# An antibody against a bacterial sulfur carrier protein

A phenylalanine just ahead of a glycine-rich tail marks this site on the target, a bacterial thiamin biosynthesis sulfur carrier protein. The binder is an antibody Fv whose heavy chain surrounds that ring and reaches the neighboring strands, while its light chain meets the tail and a charged loop.

Target sequence: MNITVNGEAKSIATMNVHDFLHSIDIDPRRVAVELNMDILPKAEYQATVLKDGDALEIVHFVGGG

Starting Fv: VH: EVQLVQSGAEVKKPGASVKVSCKASGYTYRYHQDHWVRQAPGQGLEWIGYIATYFNVLTYRRKFQGRVTMTADTSTSTVYMELSSLRSEDTAVYYCARQELSTTKVTSMSYWGQGTLVTVSS VL: DVQVTQSPSSLSASVGDRVTITCRSSQSIYDKNLNDFLSWYLHKPGKAPQLLIYEASNRASGVPDRFSGSGSGTDFTLTISSLQPEDFATYYCQQMYEEPLTFGQGTKVEIK

Every structure and shift in binding described here is computed by a model, and none is measured. Binder residues are marked heavy or light and numbered sequentially along each chain; unmarked residues belong to the target. Each candidate is made from, and compared with, the incumbent, the best design so far.

## Around F61 and the charged loop

What does heavy Y50→F, in CDR-H2, do to the starting design?

Predicted binding is essentially unchanged. The tyrosine only grazes F61 and V62, whereas phenylalanine rests against both and against G63. Removing the hydroxyl seems compatible with this nonpolar patch, but the added packing brings no clear gain, and the change is not kept.

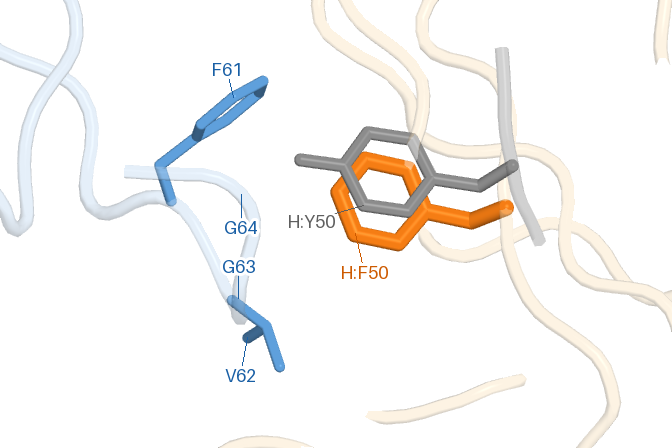
Heavy Y50→F, with the old side chain gray, the new one orange, and target F61, V62, G63 and G64 blue. In every panel, a dashed line is a polar contact in that particular model; the discussion ignores those that don't recur across predictions.

How does a candidate with light D31→Y in CDR-L1 and light M96→H in CDR-L3 fare?

It ranks about level, so the incumbent stays. Light D31 has no stable partner, while the tyrosine hydrogen-bonds to the D27 backbone and leans on target R30. Light H96, like the methionine, touches V62 and makes a backbone hydrogen bond with G63, a bond that needs no particular side chain.

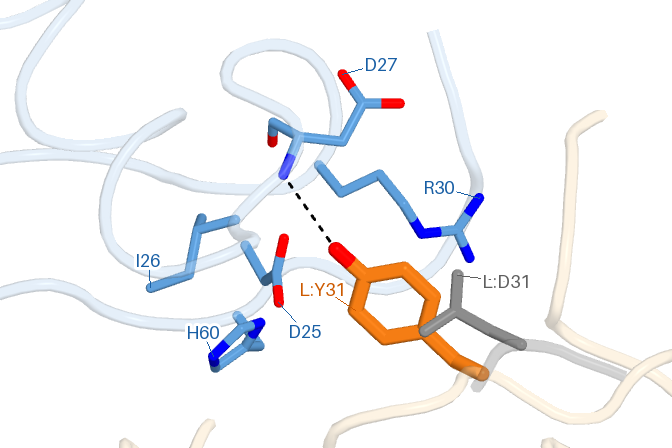
Light D31→Y near target D25, D27, R30 and H60.

## The strands and the glycine tail

What follows from heavy Y31→R in CDR-H1 together with light L34→P in CDR-L1?

Predicted binding is improved, and both changes enter the incumbent. Heavy Y31 hydrogen-bonds to E34 and lies against V59; arginine instead forms a salt bridge with E34. Light P34 keeps the leucine's contact with H60. Elsewhere, light D31 pairs with target R30 while approaching the like-charged D27, and light N33 loses its bond to the D25 backbone. Matching the strand's negative charge is a plausible cause, although the proline may contribute by stiffening its loop.

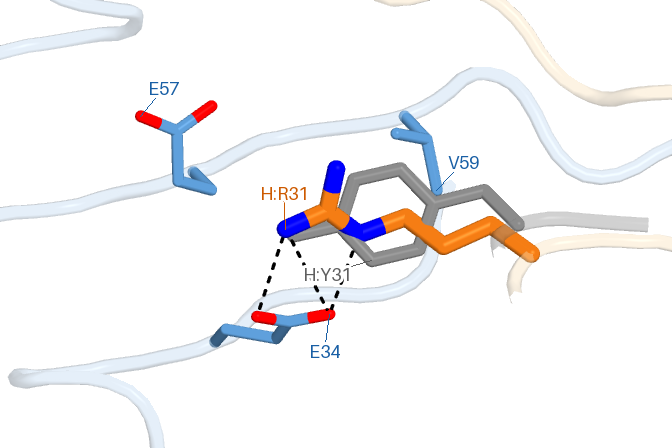
Heavy Y31→R beside target E34, E57 and V59.

Suppose both third loops receive an aromatic ring, through heavy Q99→F and light E99→Y. What happens?

The pair is predicted to weaken binding and is dropped. Heavy F99 presses on V62, which the glutamine only brushes. Light Y99 lies along V62, G63 and G64, hydrogen-bonding to the V62 backbone where the glutamate bonds to that of G64. However, heavy Q33 loses its own bond to V62, and both it and heavy Y50 come off F61. One or both rings may crowd their neighbors.

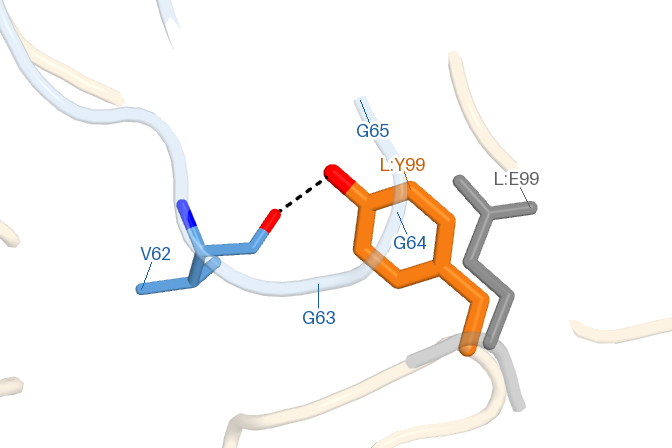
Light E99→Y along target V62, G63, G64 and G65.

What is the effect of one extra carbon in CDR-H2, through heavy V57→I?

The ranking hardly moves, and valine stays. Isoleucine keeps the contact with F61 and extends to G65, while heavy F55 slips off V59. A terminal glycine is often mobile and offers little surface, so reaching it may be worth little.

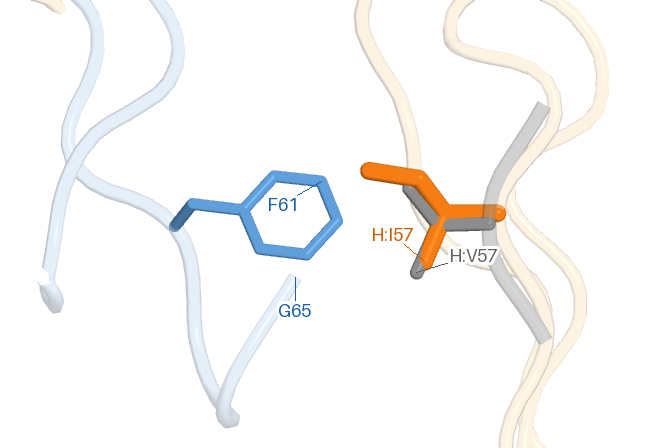
Heavy V57→I with target F61 and G65.

Where does a candidate carrying heavy Q33→I in CDR-H1 and heavy Q99→D in CDR-H3 rank?

It roughly ties with the incumbent and is not adopted. Isoleucine retains the glutamine's contact with F61 but neither packs against V62 nor hydrogen-bonds to its backbone. Heavy D99, like its predecessor, scarcely meets V62. That hydrogen bond therefore appears dispensable here, unless one change compensates for the other.

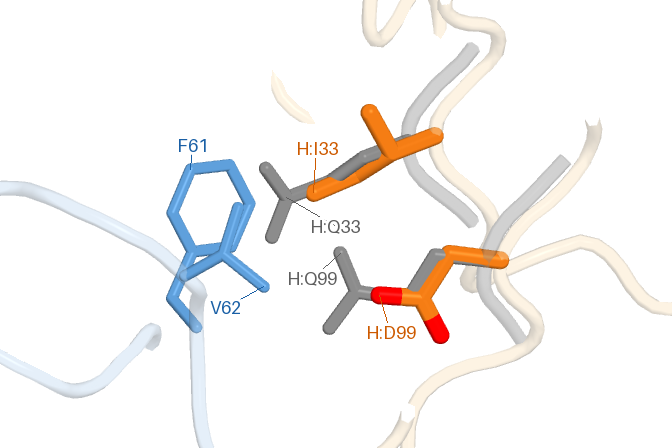
Heavy Q33→I and heavy Q99→D beside target F61 and V62.

## Target R30 and the nonpolar patch

How does the model judge heavy Y50→H in CDR-H2 combined with light Y97→F in CDR-L3?

Predicted binding holds steady, and both tyrosines remain. Histidine gives up the contact with F61 and only skims V62 and G63, while heavy V57 picks up G63 and G64. Light F97 preserves both the packing and the backbone hydrogen bond with target R30, which suggests that the hydroxyl matters little there.

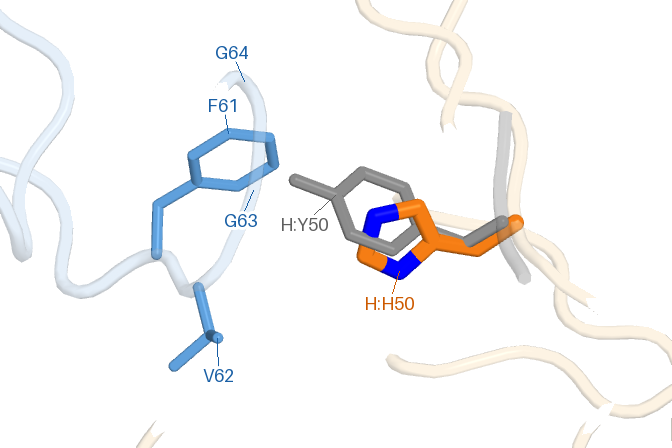
Heavy Y50→H near target F61, V62, G63 and G64.

What happens when light F37→M replaces a CDR-L1 ring with a flexible chain?

The candidate is about as likely to bind, by the model, and phenylalanine stays. Methionine settles against target R30, which the ring hardly reaches. Heavy V106 also meets H60, and light K32 forms a salt bridge with D25. These added contacts do not explain the flat result.

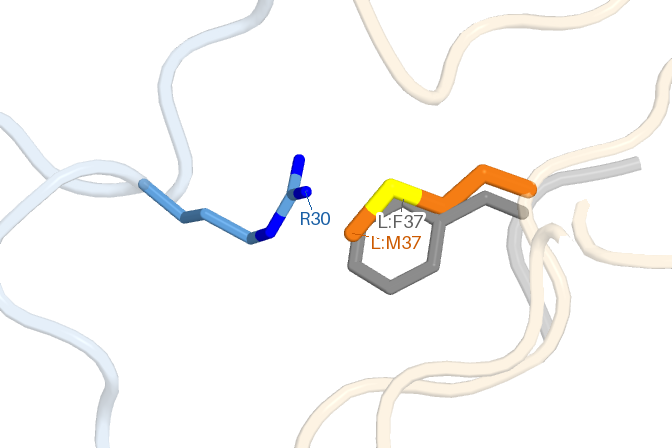
Light F37→M next to target R30.

What comes of heavy F55→P in CDR-H2 alongside light Y97→R in CDR-L3?

Predicted binding is greatly reduced, and both changes are discarded. The model cannot place this antibody reliably, so only the old contacts offer clues. Heavy F55 spans the nonpolar patch of A32, I39, V59 and F61; proline would cover less and could distort the loop. Light Y97 lies against target R30, where another arginine could be repelled. Either change, or both, could be responsible.

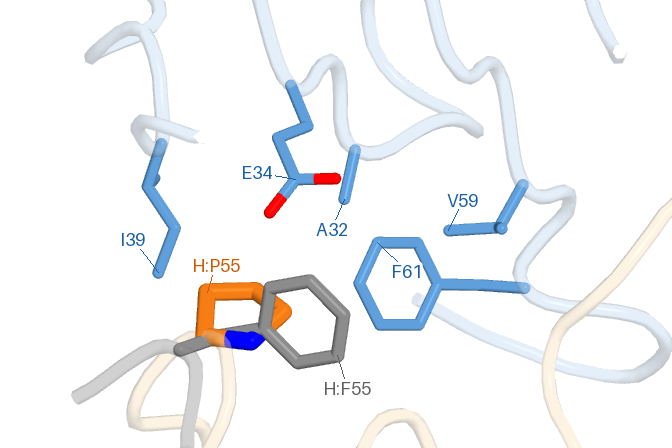
Heavy F55→P with target A32, I39, V59 and F61.

How do heavy Q33→Y and light F37→W, one in each chain's first loop, affect the ranking?

The candidate ranks lower and is set aside. Heavy Y33 still touches F61 and V62 but lacks the glutamine's bond to the V62 backbone. Light W37 reaches F61 and firms up a faint contact with target R30. Meanwhile heavy Y50, heavy A52 and heavy F55 all lose F61, so the added bulk may displace existing packing.

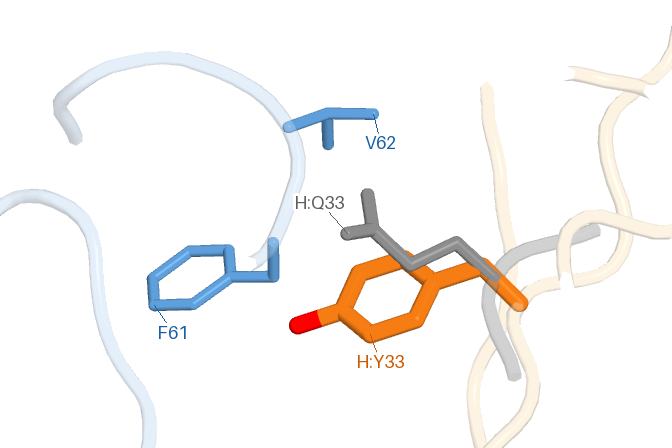
Heavy Q33→Y beside target F61 and V62.

What about heavy Q33→E alone, which keeps the shape and adds a charge?

This change is predicted to weaken binding, so glutamine stays. Glutamate loses the bond to the V62 backbone and is left with only glancing contact at F61 and V62. Since the isoleucine candidate loses that bond without falling in rank, the likelier cost is placing an unpaired charge beside nonpolar side chains.

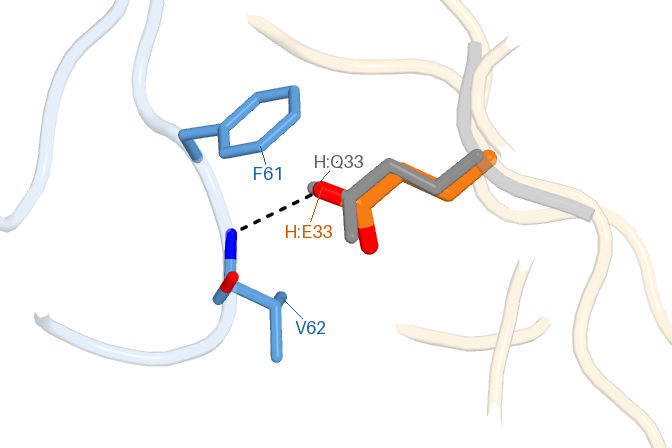
Heavy Q33→E beside target F61 and V62.

## The charged flanks

What results when heavy R31→W in CDR-H1 is paired with heavy Y54→R in CDR-H2?

By the model, this candidate is less likely to bind, and the incumbent stands. Tryptophan spreads over E34, I39, E57 and V59 but cannot keep the salt bridge to E34. Heavy R54 supplies such a bridge in place of the tyrosine's hydrogen bond and still touches I39. The placement of charge and ring appears to matter, though the two changes cannot be judged separately.

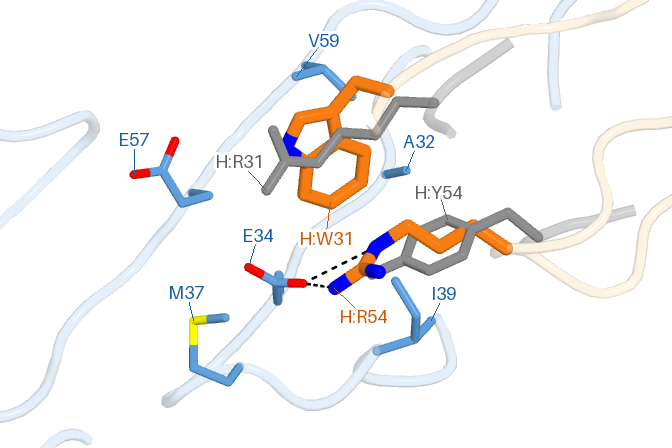
Heavy R31→W and heavy Y54→R around target E34, I39, E57 and V59.

How does the design respond to light N33→I in CDR-L1 plus light Y97→D in CDR-L3?

Predicted binding is reduced, and neither is kept. In the incumbent, light N33 hydrogen-bonds to the I24 backbone and nestles against D25 and I26; isoleucine trades all this for contact with target R30. Light D97 keeps the backbone bond to that arginine but replaces ring packing with a salt bridge. Water competes for surface charges, so the bridge may not repay what is lost.

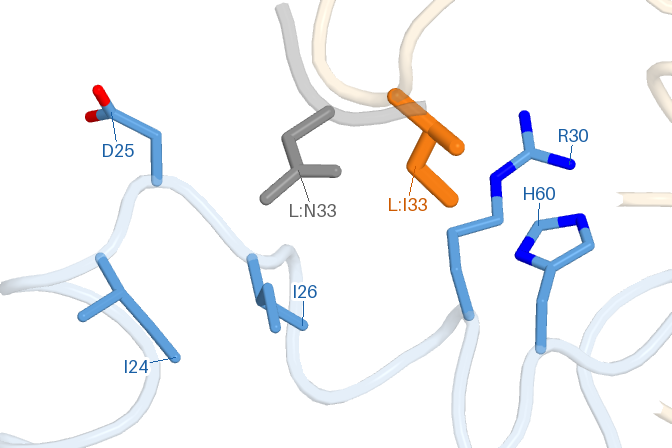
Light N33→I near target I24, D25, I26 and R30.

What does removing a CDR-L1 charge through light D31→Q do?

It leaves predicted binding about the same, and aspartate remains. Light D31 forms a salt bridge with target R30 but sits close to the acidic D27, whereas glutamine simply rests on the arginine. Losing an attraction and a repulsion together may roughly cancel.

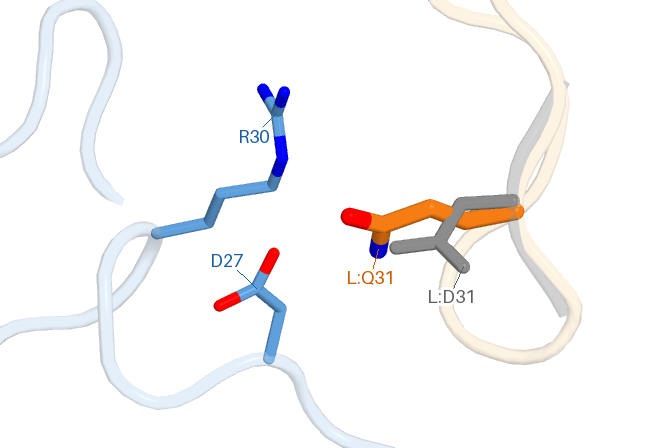
Light D31→Q with target D27 and R30.

## Around H60 and V62

How does shortening a CDR-H3 side chain, with heavy Q99→A, turn out?

It is predicted to strengthen binding, and alanine joins the incumbent. Neither residue does more than brush V62, so the differences lie elsewhere. Heavy R31 gains packing and a salt bridge with E57, and light M96 regains its backbone bond with G63. In exchange, heavy Q33 and heavy A52 leave F61, and light E99 leaves G63. A small side chain may let the loops settle differently, which fits the lower rank with phenylalanine here and the tie with aspartate, though each of those comes with a second change.

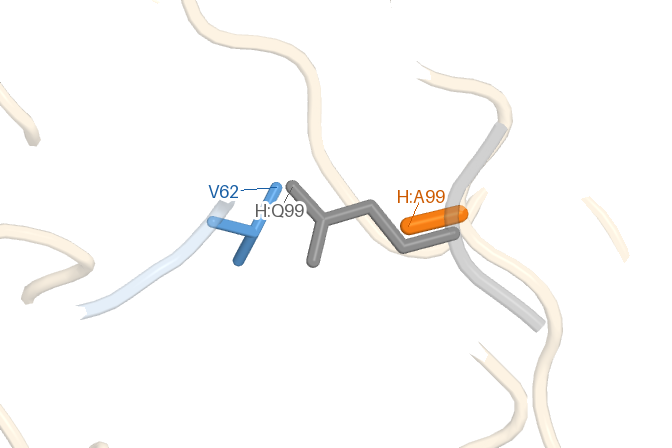
Heavy Q99→A near target V62.

Where do heavy K105→H in CDR-H3 and light E98→H in CDR-L3 leave the design?

It ranks higher and becomes the incumbent. Heavy H105 is as marginal to H60 as the lysine, and light H98 loses the glutamate's faint touch on G64. Elsewhere, light K32 bridges to D25 and light F37 meets V62, while heavy Q33 stops packing on V62 and light D31 parts from both D27 and target R30. Direct contacts do not explain the gain, and neither histidine can be credited alone.

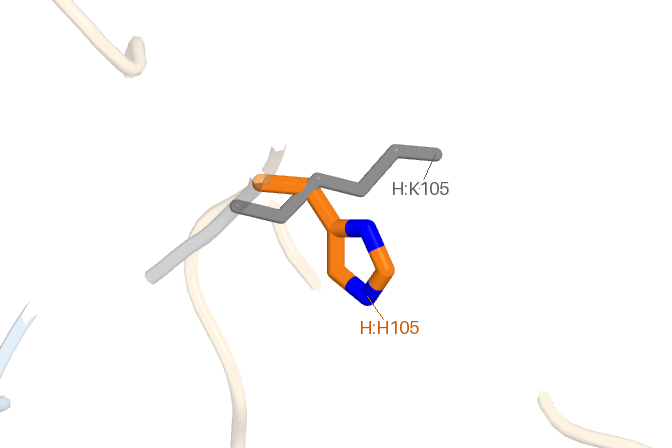
Heavy K105→H, with no target residue near enough to be drawn.

What is predicted for heavy H105→Q in CDR-H3 together with light F37→E in CDR-L1?

The candidate ranks far lower, and the incumbent is retained. Heavy Q105 stays at the fringe of H60, much like the histidine. Light E37 exchanges the ring's contact with V62 for a salt bridge to target R30, and light N33 loses I26. A carboxylate in place of nonpolar packing is the likelier cause, although it is not tested alone.

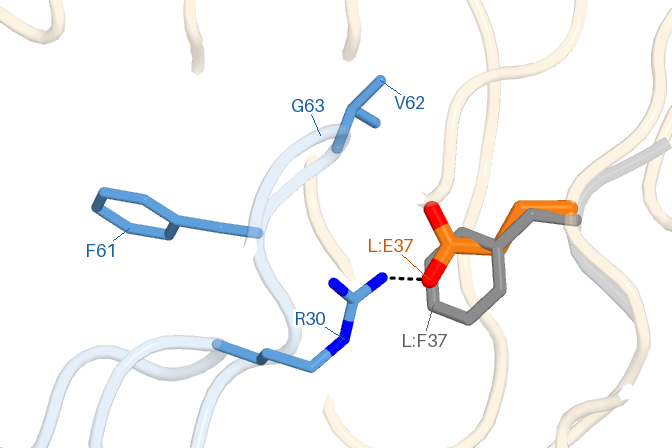
Light F37→E among target R30, F61, V62 and G63.

## The whole interface

The best design carries heavy Y31→R, heavy Q99→A, heavy K105→H, light L34→P and light E98→H. It ranks far above the start, and its interface is predicted with confidence.

Final Fv: VH: EVQLVQSGAEVKKPGASVKVSCKASGYTYRRHQDHWVRQAPGQGLEWIGYIATYFNVLTYRRKFQGRVTMTADTSTSTVYMELSSLRSEDTAVYYCARAELSTTHVTSMSYWGQGTLVTVSS VL: DVQVTQSPSSLSASVGDRVTITCRSSQSIYDKNPNDFLSWYLHKPGKAPQLLIYEASNRASGVPDRFSGSGSGTDFTLTISSLQPEDFATYYCQQMYHEPLTFGQGTKVEIK

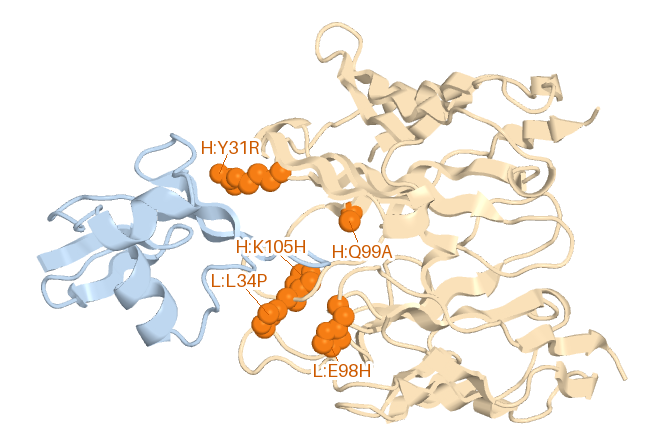
The final complex, with the target pale blue, the binder pale orange, and side chains that differ from the start as orange spheres.

The predictions favor a nonpolar center flanked by positive charges that meet the target's acids. Heavy F55, heavy V57 and heavy L101 cover F61 and its neighbors, while light F37 and light M96 lie against V62. On one flank, heavy R30 and heavy R31 pair with E34, the latter also with E57, and heavy Y54 adds a hydrogen bond. On the other, light K32 pairs with D25, polar light N33 bonds to the I24 backbone, and the aromatic light Y97 rests on target R30. Backbone hydrogen bonds from heavy S102 to H60 and from light M96 to G63 hold the stretch leading into the tail.

The model also prefers a small residue at heavy position 99 and, as a pair, histidines at heavy 105 and light 98. It disfavors glutamate at heavy 33. Judging from paired changes, it also disfavors crowding F61 and V62 with several new bulky rings, exchanging the positions of charge and ring at heavy 31 and 54, and giving up the aromatics at heavy 55, light 37 or light 97 for proline or a charged residue. Extra contacts, including new salt bridges to target R30, do not by themselves improve predicted binding.